# Substitutions in a nanobody against Leptospirillum endoribonuclease L-PSP

The starting design is a nanobody (VHH) that lies across helices and neighbouring loops of its target, endoribonuclease L-PSP from Leptospirillum.

Target sequence: MNSDHQGAGFPKPVGPYSIFREAEGWIFLSGQIGLDPSTGKIVEGGVEAETRRILSNMEGIFLQAGIGWENCLKMTIYLVDMQDFEKVNEVYGRTLREPFPARSTVGVSALPKGARIEMEAIARKPAP

Starting nanobody: EVQLVESGGGVVQPGGSLRLSCAASGFISDDDTTYWYRQAAGIERELIAAIDEDGIPAYVDSVKGRFTISRDNSENTMYLQMNSLRAEDTGLYYCARRVYDPSSESIGAEDIWGQGTLVTVSS

Predicted starting complex, target first:
């Protein structure tokens, strides 16, 4: 972490992974949890706040990759508690617009740092 | 109901500065991300800066360190401070918000755009 990451709009990687990788126009995002980019801590406010933070972090990553939400083709959502699905869906629907990415939502036993939700995405750049 | 109006564009020499404003009218939510786009002649509109609901900015590499996005929720106004302007920064600058209207027949959010303000950097 340092001044080179300022204005990125997403957390700096803290381990052996890339925030995203690109090959032949395909863009694969690492899984995002609701980390505040400035503190590296999961935001307070429960699954709704975590969802908003993830979507904002993903948008920052898209901006760095030169794409937008319209280029996102697949979203996978991981939830520790499936009862949170409706809350997540409400925040998601407030944030994204048509066309929506294809989507899967699955339950998991745990996520890093005690997160309640994680999202990952696959996107594609438009042809040059 | 929500309308966005950009202002502050103009003609400036290379190395100069401009501050763009984007005023919103109507009801808006503090939860929405707000954006600046630019469009040079013959090129598709490109996203250059965003500021999210937590006030965290994001920029494309070509403007990092030169442009600063900010937001004043008490005045429903967003700003883009542009320093060290270059000829390639010439273009029409748009602000945008992604808004959700639960009374709309749309399932998801919709984009609201301003009319744009022209920035010309002439050598």
């Amino acid at each position: 972490m340092n001044s080179d990451h300022q204005g990125a709009g997403f957390p700096k990687p803290v381990g052996p992974y890339s925030i995203f990788r690109e090959a032949e126009g395909w863009i694969f995002l690492s899984g995002q949890i609701g980390l505040d980019p400035s503190t590296g801590k999961i935001v307070e406010g429960g699954v709704e706040a975590e969802t908003r933070r993830i979507l904002s972090n993903m948008e920052g990553i898209f901006l760095q990759a030169g794409i937008g939400w319209e280029n996102c083709l697949k979203m996978t959502i991981y939830l520790v508690d499936m009862q949170d699905f409706e809350k997540v869906n409400e925040v998601y629907g407030r944030t994204l617009r048509e066309p929506f990415p294809a989507r899967s939502t699955v339950g998991v036993s745990a996520l890093p740092k005690g997160a309640r939700i994680e999202m990952e995405a696959i996107a594609r750049k438009p042809a040059p | 109901e929500v309308q966005l109006v950009e202002s502050g564009g103009g003609v400036v020499q290379p190395g100069g500065s401009l501050r763009l404003s984007c005023a919103a009218s109507g009801f808006i939510s503090d939860d929405d991300t707000t954006y600046w786009y630019r469009q040079a002649a013959g090129i598709e509109r490109e996203l250059i800066a965003a500021i999210d609901e937590d006030g965290i900015p994001a920029y494309v590499d070509s403007v990092k360190g030169r442009f600063t996005i900010s937001r004043d929720n008490s005045e429903n106004t967003m700003y883009l401070q542009m320093n060290s302007l270059r000829a390639e920064d010439t273009g029409l600058y748009y602000c945008a918000r992604r808004v959700y209207d639960p009374s709309s027949e749309s399932i998801g959010a919709e984009d609201i755009w301003g009319q744009g303000t022209l920035v010309t950097v002439s050598s």

Numbering is sequential along each chain and follows no antibody scheme. The nanobody's CDR2 sets acidic residues against target R53 and S56 and pairs its backbone with the target loop at G7 and G9. CDR1 reaches target E59, framework residues L47 and V60 cover target L63, and CDR3 follows the target from G93 to F100.

Each variant is compared with the reference, the best design so far. All structures and outcomes are computed, and none is confirmed by experiment.

## Y35H and Y100E

Nanobody Y35 in CDR1 lies against target E59 and hydrogen-bonds to it, while Y100 in CDR3 rests on target R94. Predicted affinity falls with this pair, and the reference stays. H35 keeps the hydrogen bond but not the packing, and E100 finds no stable partner. Lost aromatic contact at either site may be responsible.

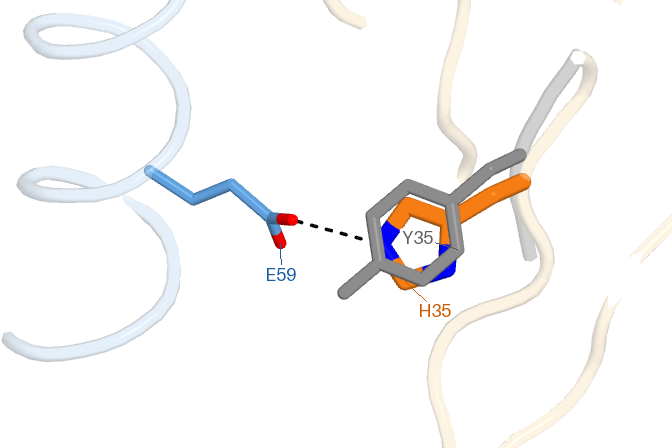
Y35H beside target E59, with the old side chain gray, the new one orange and target residues blue. The close-ups each come from a single predicted structure, whose polar contacts are dashed; the text follows the consensus of the predictions, so the two can differ.

## Y59S and A109L

Both nanobody residues form backbone-to-backbone hydrogen bonds: Y59 in CDR2 with target G7, which it also leans on, and A109 in CDR3 with target G93 and L96. The variant is expected to be a much weaker binder and is dropped. It cannot be placed reliably on the target, so contacts cannot show which substitution is responsible.

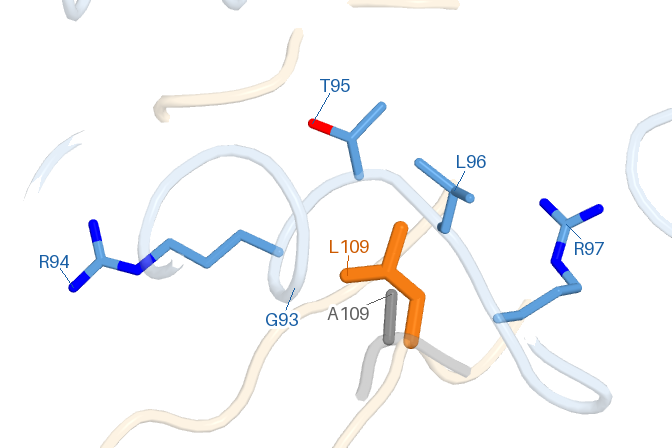
A109L with target residues G93 through R97.

## D52G and Y59I

In CDR2, D52 forms a salt bridge with target R53 and touches S56, while Y59 lies along target G7. This variant underperforms in silico and is set aside. Its modelled position is uncertain. Glycine cannot supply the salt bridge, a plausible cost, but losing the tyrosine may also matter.

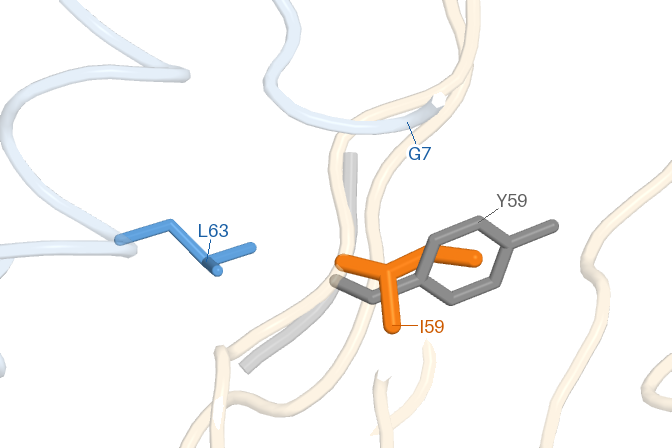
Y59I with target G7 and L63.

## I56Y and A58Y

Nanobody I56 touches target P37, and its CDR2 neighbour A58 only grazes the target's G7–G9 loop, G60 and L63. The pair is predicted to be neutral and is not kept.

Y56 now spreads over target G9, P37, S38 and R53 and hydrogen-bonds to D36 and S38. Y58 bonds to target R53 and the backbones of G9 and S56. However, nanobody Y59 loses its hold on target G7, which may cancel these gains.

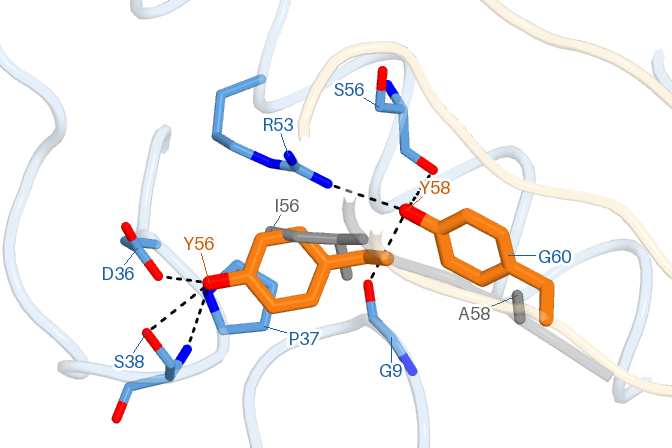
I56Y and A58Y among target G9, D36, P37, S38, R53, S56 and G60.

## D54L and I107P

D54 in CDR2 makes a salt bridge with target R53, and I107 in CDR3 sits against target F100. Together the substitutions are predicted to strengthen binding, and the variant becomes the reference.

L54 lies against target D36 and R53, and P107 touches target E98 as well as F100. Nanobody E53 takes up a salt bridge with target R53 and contacts R52. The design thus seems to gain packing while still pairing with the arginine's charge, though this variant alone cannot separate the substitutions.

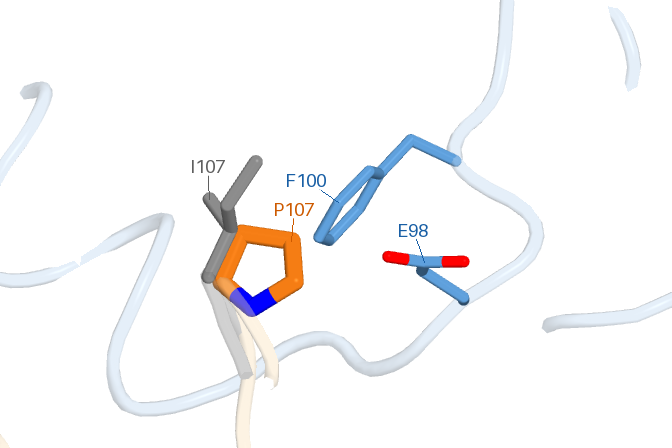
I107P with target E98 and F100.

## D52N and Y59R

Nanobody D52 pairs with the charge of target R53, and nanobody Y59 holds target G7. Predicted affinity falls sharply when both are replaced, so neither change is kept. N52 only brushes target R53 and S56, and R59 leaves G7 for a marginal contact with L63. Nanobody E53 and L54 also lose contact with target R52 and D36, respectively. Losing the salt bridge and the backbone bond together probably loosens CDR2.

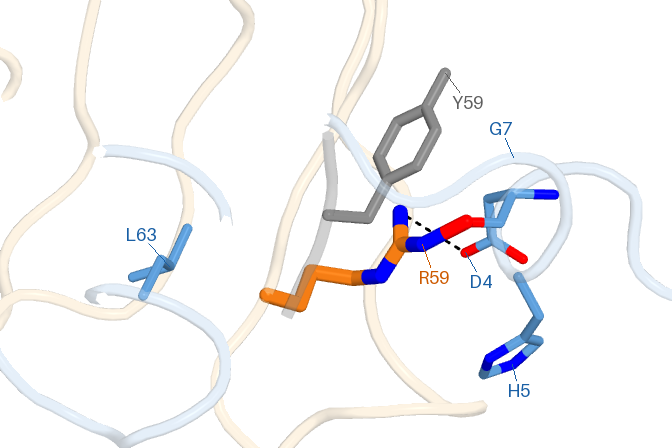
Y59R with target D4, H5, G7 and L63.

## D111L

D111 in CDR3 lies against target R97 and forms a salt bridge with it. Leucine here is predicted to be beneficial and joins the reference.

L111 still touches R97, whose long side chain offers nonpolar surface. Nanobody R98 no longer sits near the like charge of target R97, although it loses a hydrogen bond to the target T95 backbone, and P107 leaves target E98. Nonpolar contact and reduced repulsion may outweigh these losses and the missing salt bridge.

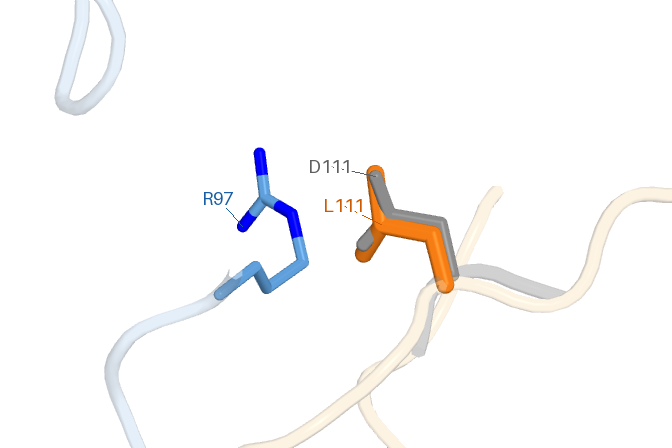
D111L beside target R97.

## E53Q

E53 in CDR2 touches target R52, forms a salt bridge with R53 and hydrogen-bonds to S56. The substitution is predicted to weaken binding and is dropped. Q53 retains only the bond to S56, and nanobody L54 slips off target D36. Since glutamine is close to glutamate in size, the missing charge is the likely cause.

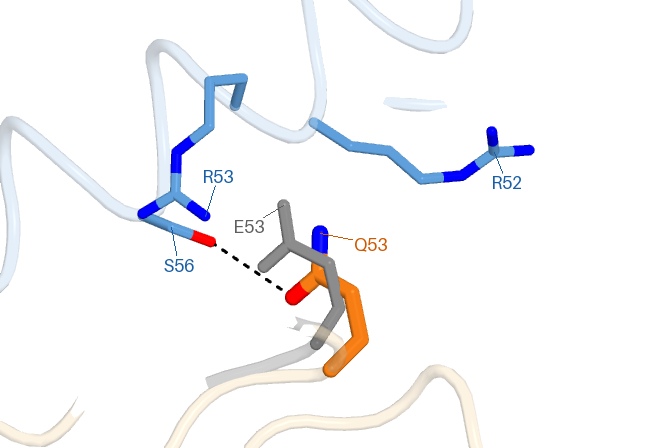
E53Q with target R52, R53 and S56.

## L54Y

Nanobody L54 rests against target D36 and R53. With tyrosine, the design is expected to be a weaker binder, so leucine stays. Y54 scarcely reaches target A49 and R53, and nanobody E53 loses its salt bridge and hydrogen bond. The ring probably fits poorly and disturbs its neighbour. Gains elsewhere, including a backbone bond from nanobody P57 to target G9, apparently do not compensate.

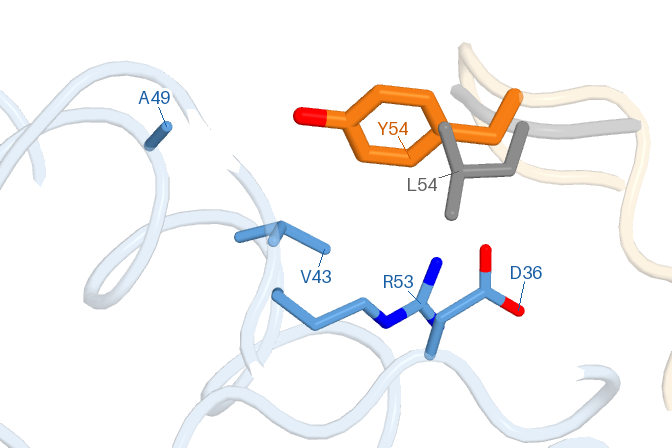
L54Y with target D36, V43, A49 and R53.

## D31Y

D31 in CDR1 makes only glancing contact with target R52. Predicted affinity is essentially unchanged, and the reference stands. Y31 gains a backbone-mediated hydrogen bond with R52, and nanobody Y100 reaches target G93, but these contacts seem to add little.

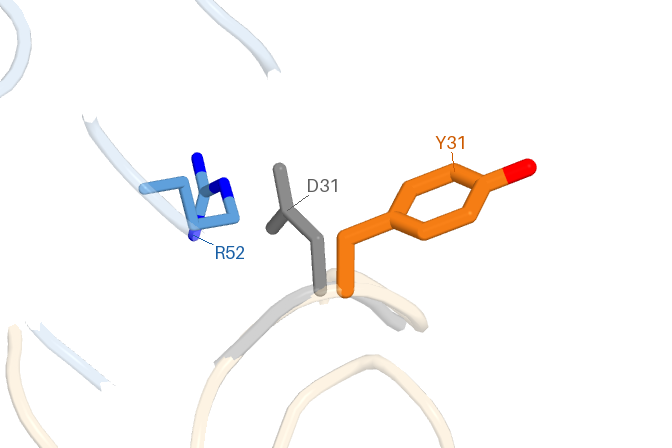
D31Y beside target R52.

## A109S

Nanobody A109 pairs its backbone with target G93 and L96. Serine is predicted to be neutral and is not adopted. It preserves that pairing, touches target R94 and adds hydrogen bonds to the backbone of R94, T95 and L96. These may only repay the cost of taking a hydroxyl out of water.

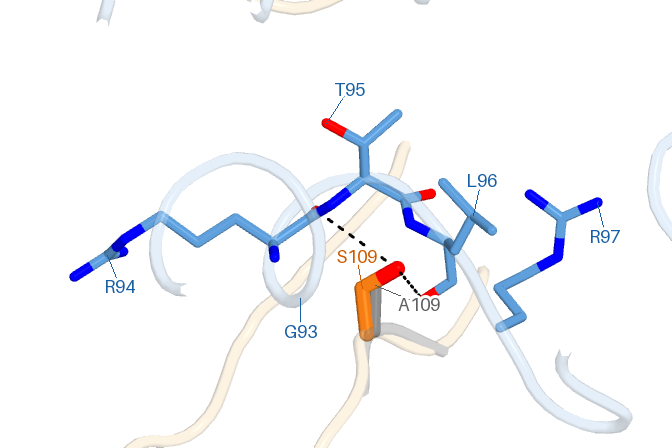
A109S with target residues G93 through R97.

## A50M

A50 in CDR2 hardly reaches target L63. The methionine variant outperforms the reference in silico and replaces it. M50 lies against target E59 and L63, so the longer, flexible side chain probably fills space that alanine leaves empty. Nanobody Y100 also meets target G93, but that contact appears in variants that bring no gain too.

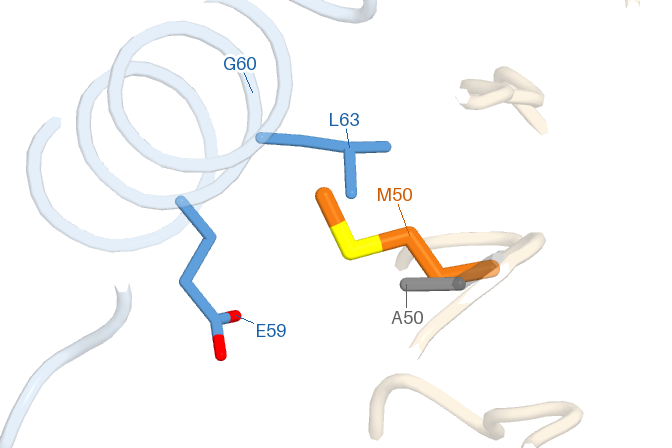
A50M with target E59, G60 and L63.

## A58T and A109Q

Nanobody A58 skims the target's G7–G9 loop and L63, while A109 bonds to the backbone of target G93 and L96 and touches R94. The pair is predicted to be strongly deleterious and is discarded.

T58 hydrogen-bonds to the target G9 backbone and contacts L63, and Q109 keeps alanine's contacts. However, nanobody Y59 loses its backbone bond to target G7, and Y100 leaves target G93. The G7 loss may contribute, but it also occurs in the neutral I56Y and A58Y variant, so contacts do not fully explain so large a drop.

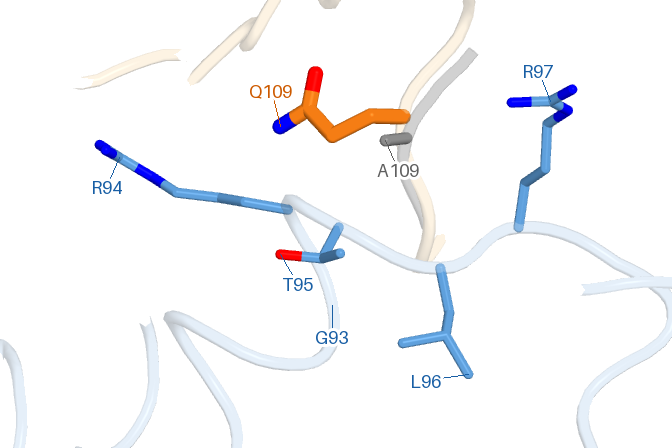
A109Q with target residues G93 through R97.

## P107L

P107 in CDR3 rests on target F100. Predicted affinity holds steady with leucine, and proline is retained. L107 touches the same ring, suggesting that either nonpolar side chain serves.

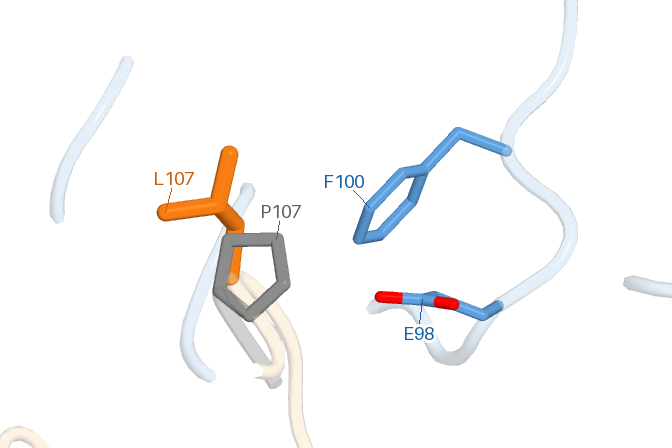
P107L with target E98 and F100.

## P107I

This substitution restores the starting isoleucine where nanobody P107 meets target F100. It is predicted to be neutral, leaving the reference as it is. I107 keeps the F100 contact. Proline is therefore dispensable in this background, which suggests that D54L supplies the gain of the earlier pair.

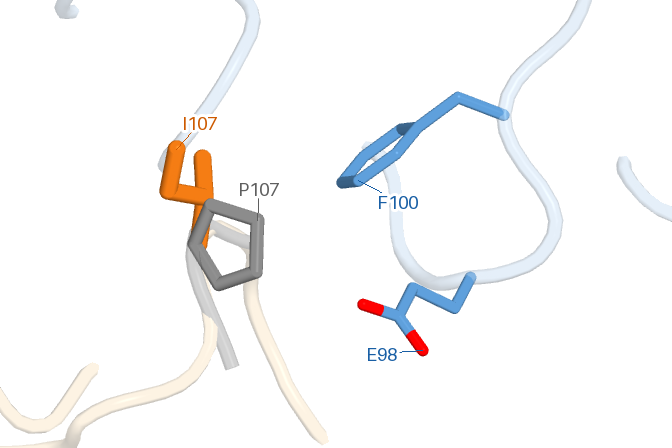
P107I with target E98 and F100.

## A50M, D54L, I107P and D111L together

The best design overall carries these four substitutions. It is expected to be a much stronger binder than the start, and its interface is modelled with confidence.

Final nanobody: EVQLVESGGGVVQPGGSLRLSCAASGFISDDDTTYWYRQAAGIERELIAMIDELGIPAYVDSVKGRFTISRDNSENTMYLQMNSLRAEDTGLYYCARRVYDPSSESPGAELIWGQGTLVTVSS

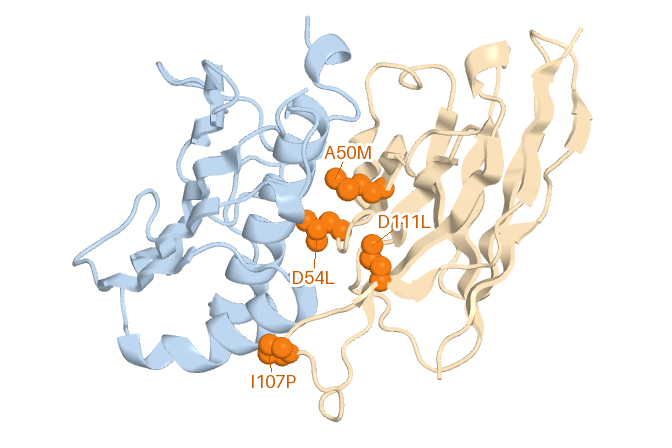
The final complex, with the target pale blue, the nanobody pale orange and the side chains from A50M, D54L, I107P and D111L as orange spheres.

## What this target wants from a binder

The predictions favor acidic side chains at nanobody positions 52 and 53, facing target R53 and S56, with the clearest evidence for E53. They also favor nonpolar side chains of suitable size: methionine at 50 against target E59 and L63, leucine at 54 against target D36 and R53, and leucine at 111 along target R97. Against target F100, position 107 accepts proline, leucine or isoleucine.

The favored interface keeps backbone pairing from nanobody Y59 to target G7, and from position 109, where alanine or serine suffices, to target G93 and L96. It also retains nanobody Y35 and Y100 against target E59 and R94.

The predictions argue against neutralizing position 53 or putting tyrosine at 54. Replacing nanobody Y35, D52, Y59 or Y100, or placing leucine or glutamine at 109, also looks unfavorable, though that evidence comes only from paired substitutions. Extra hydrogen bonds alone do not reliably raise predicted affinity.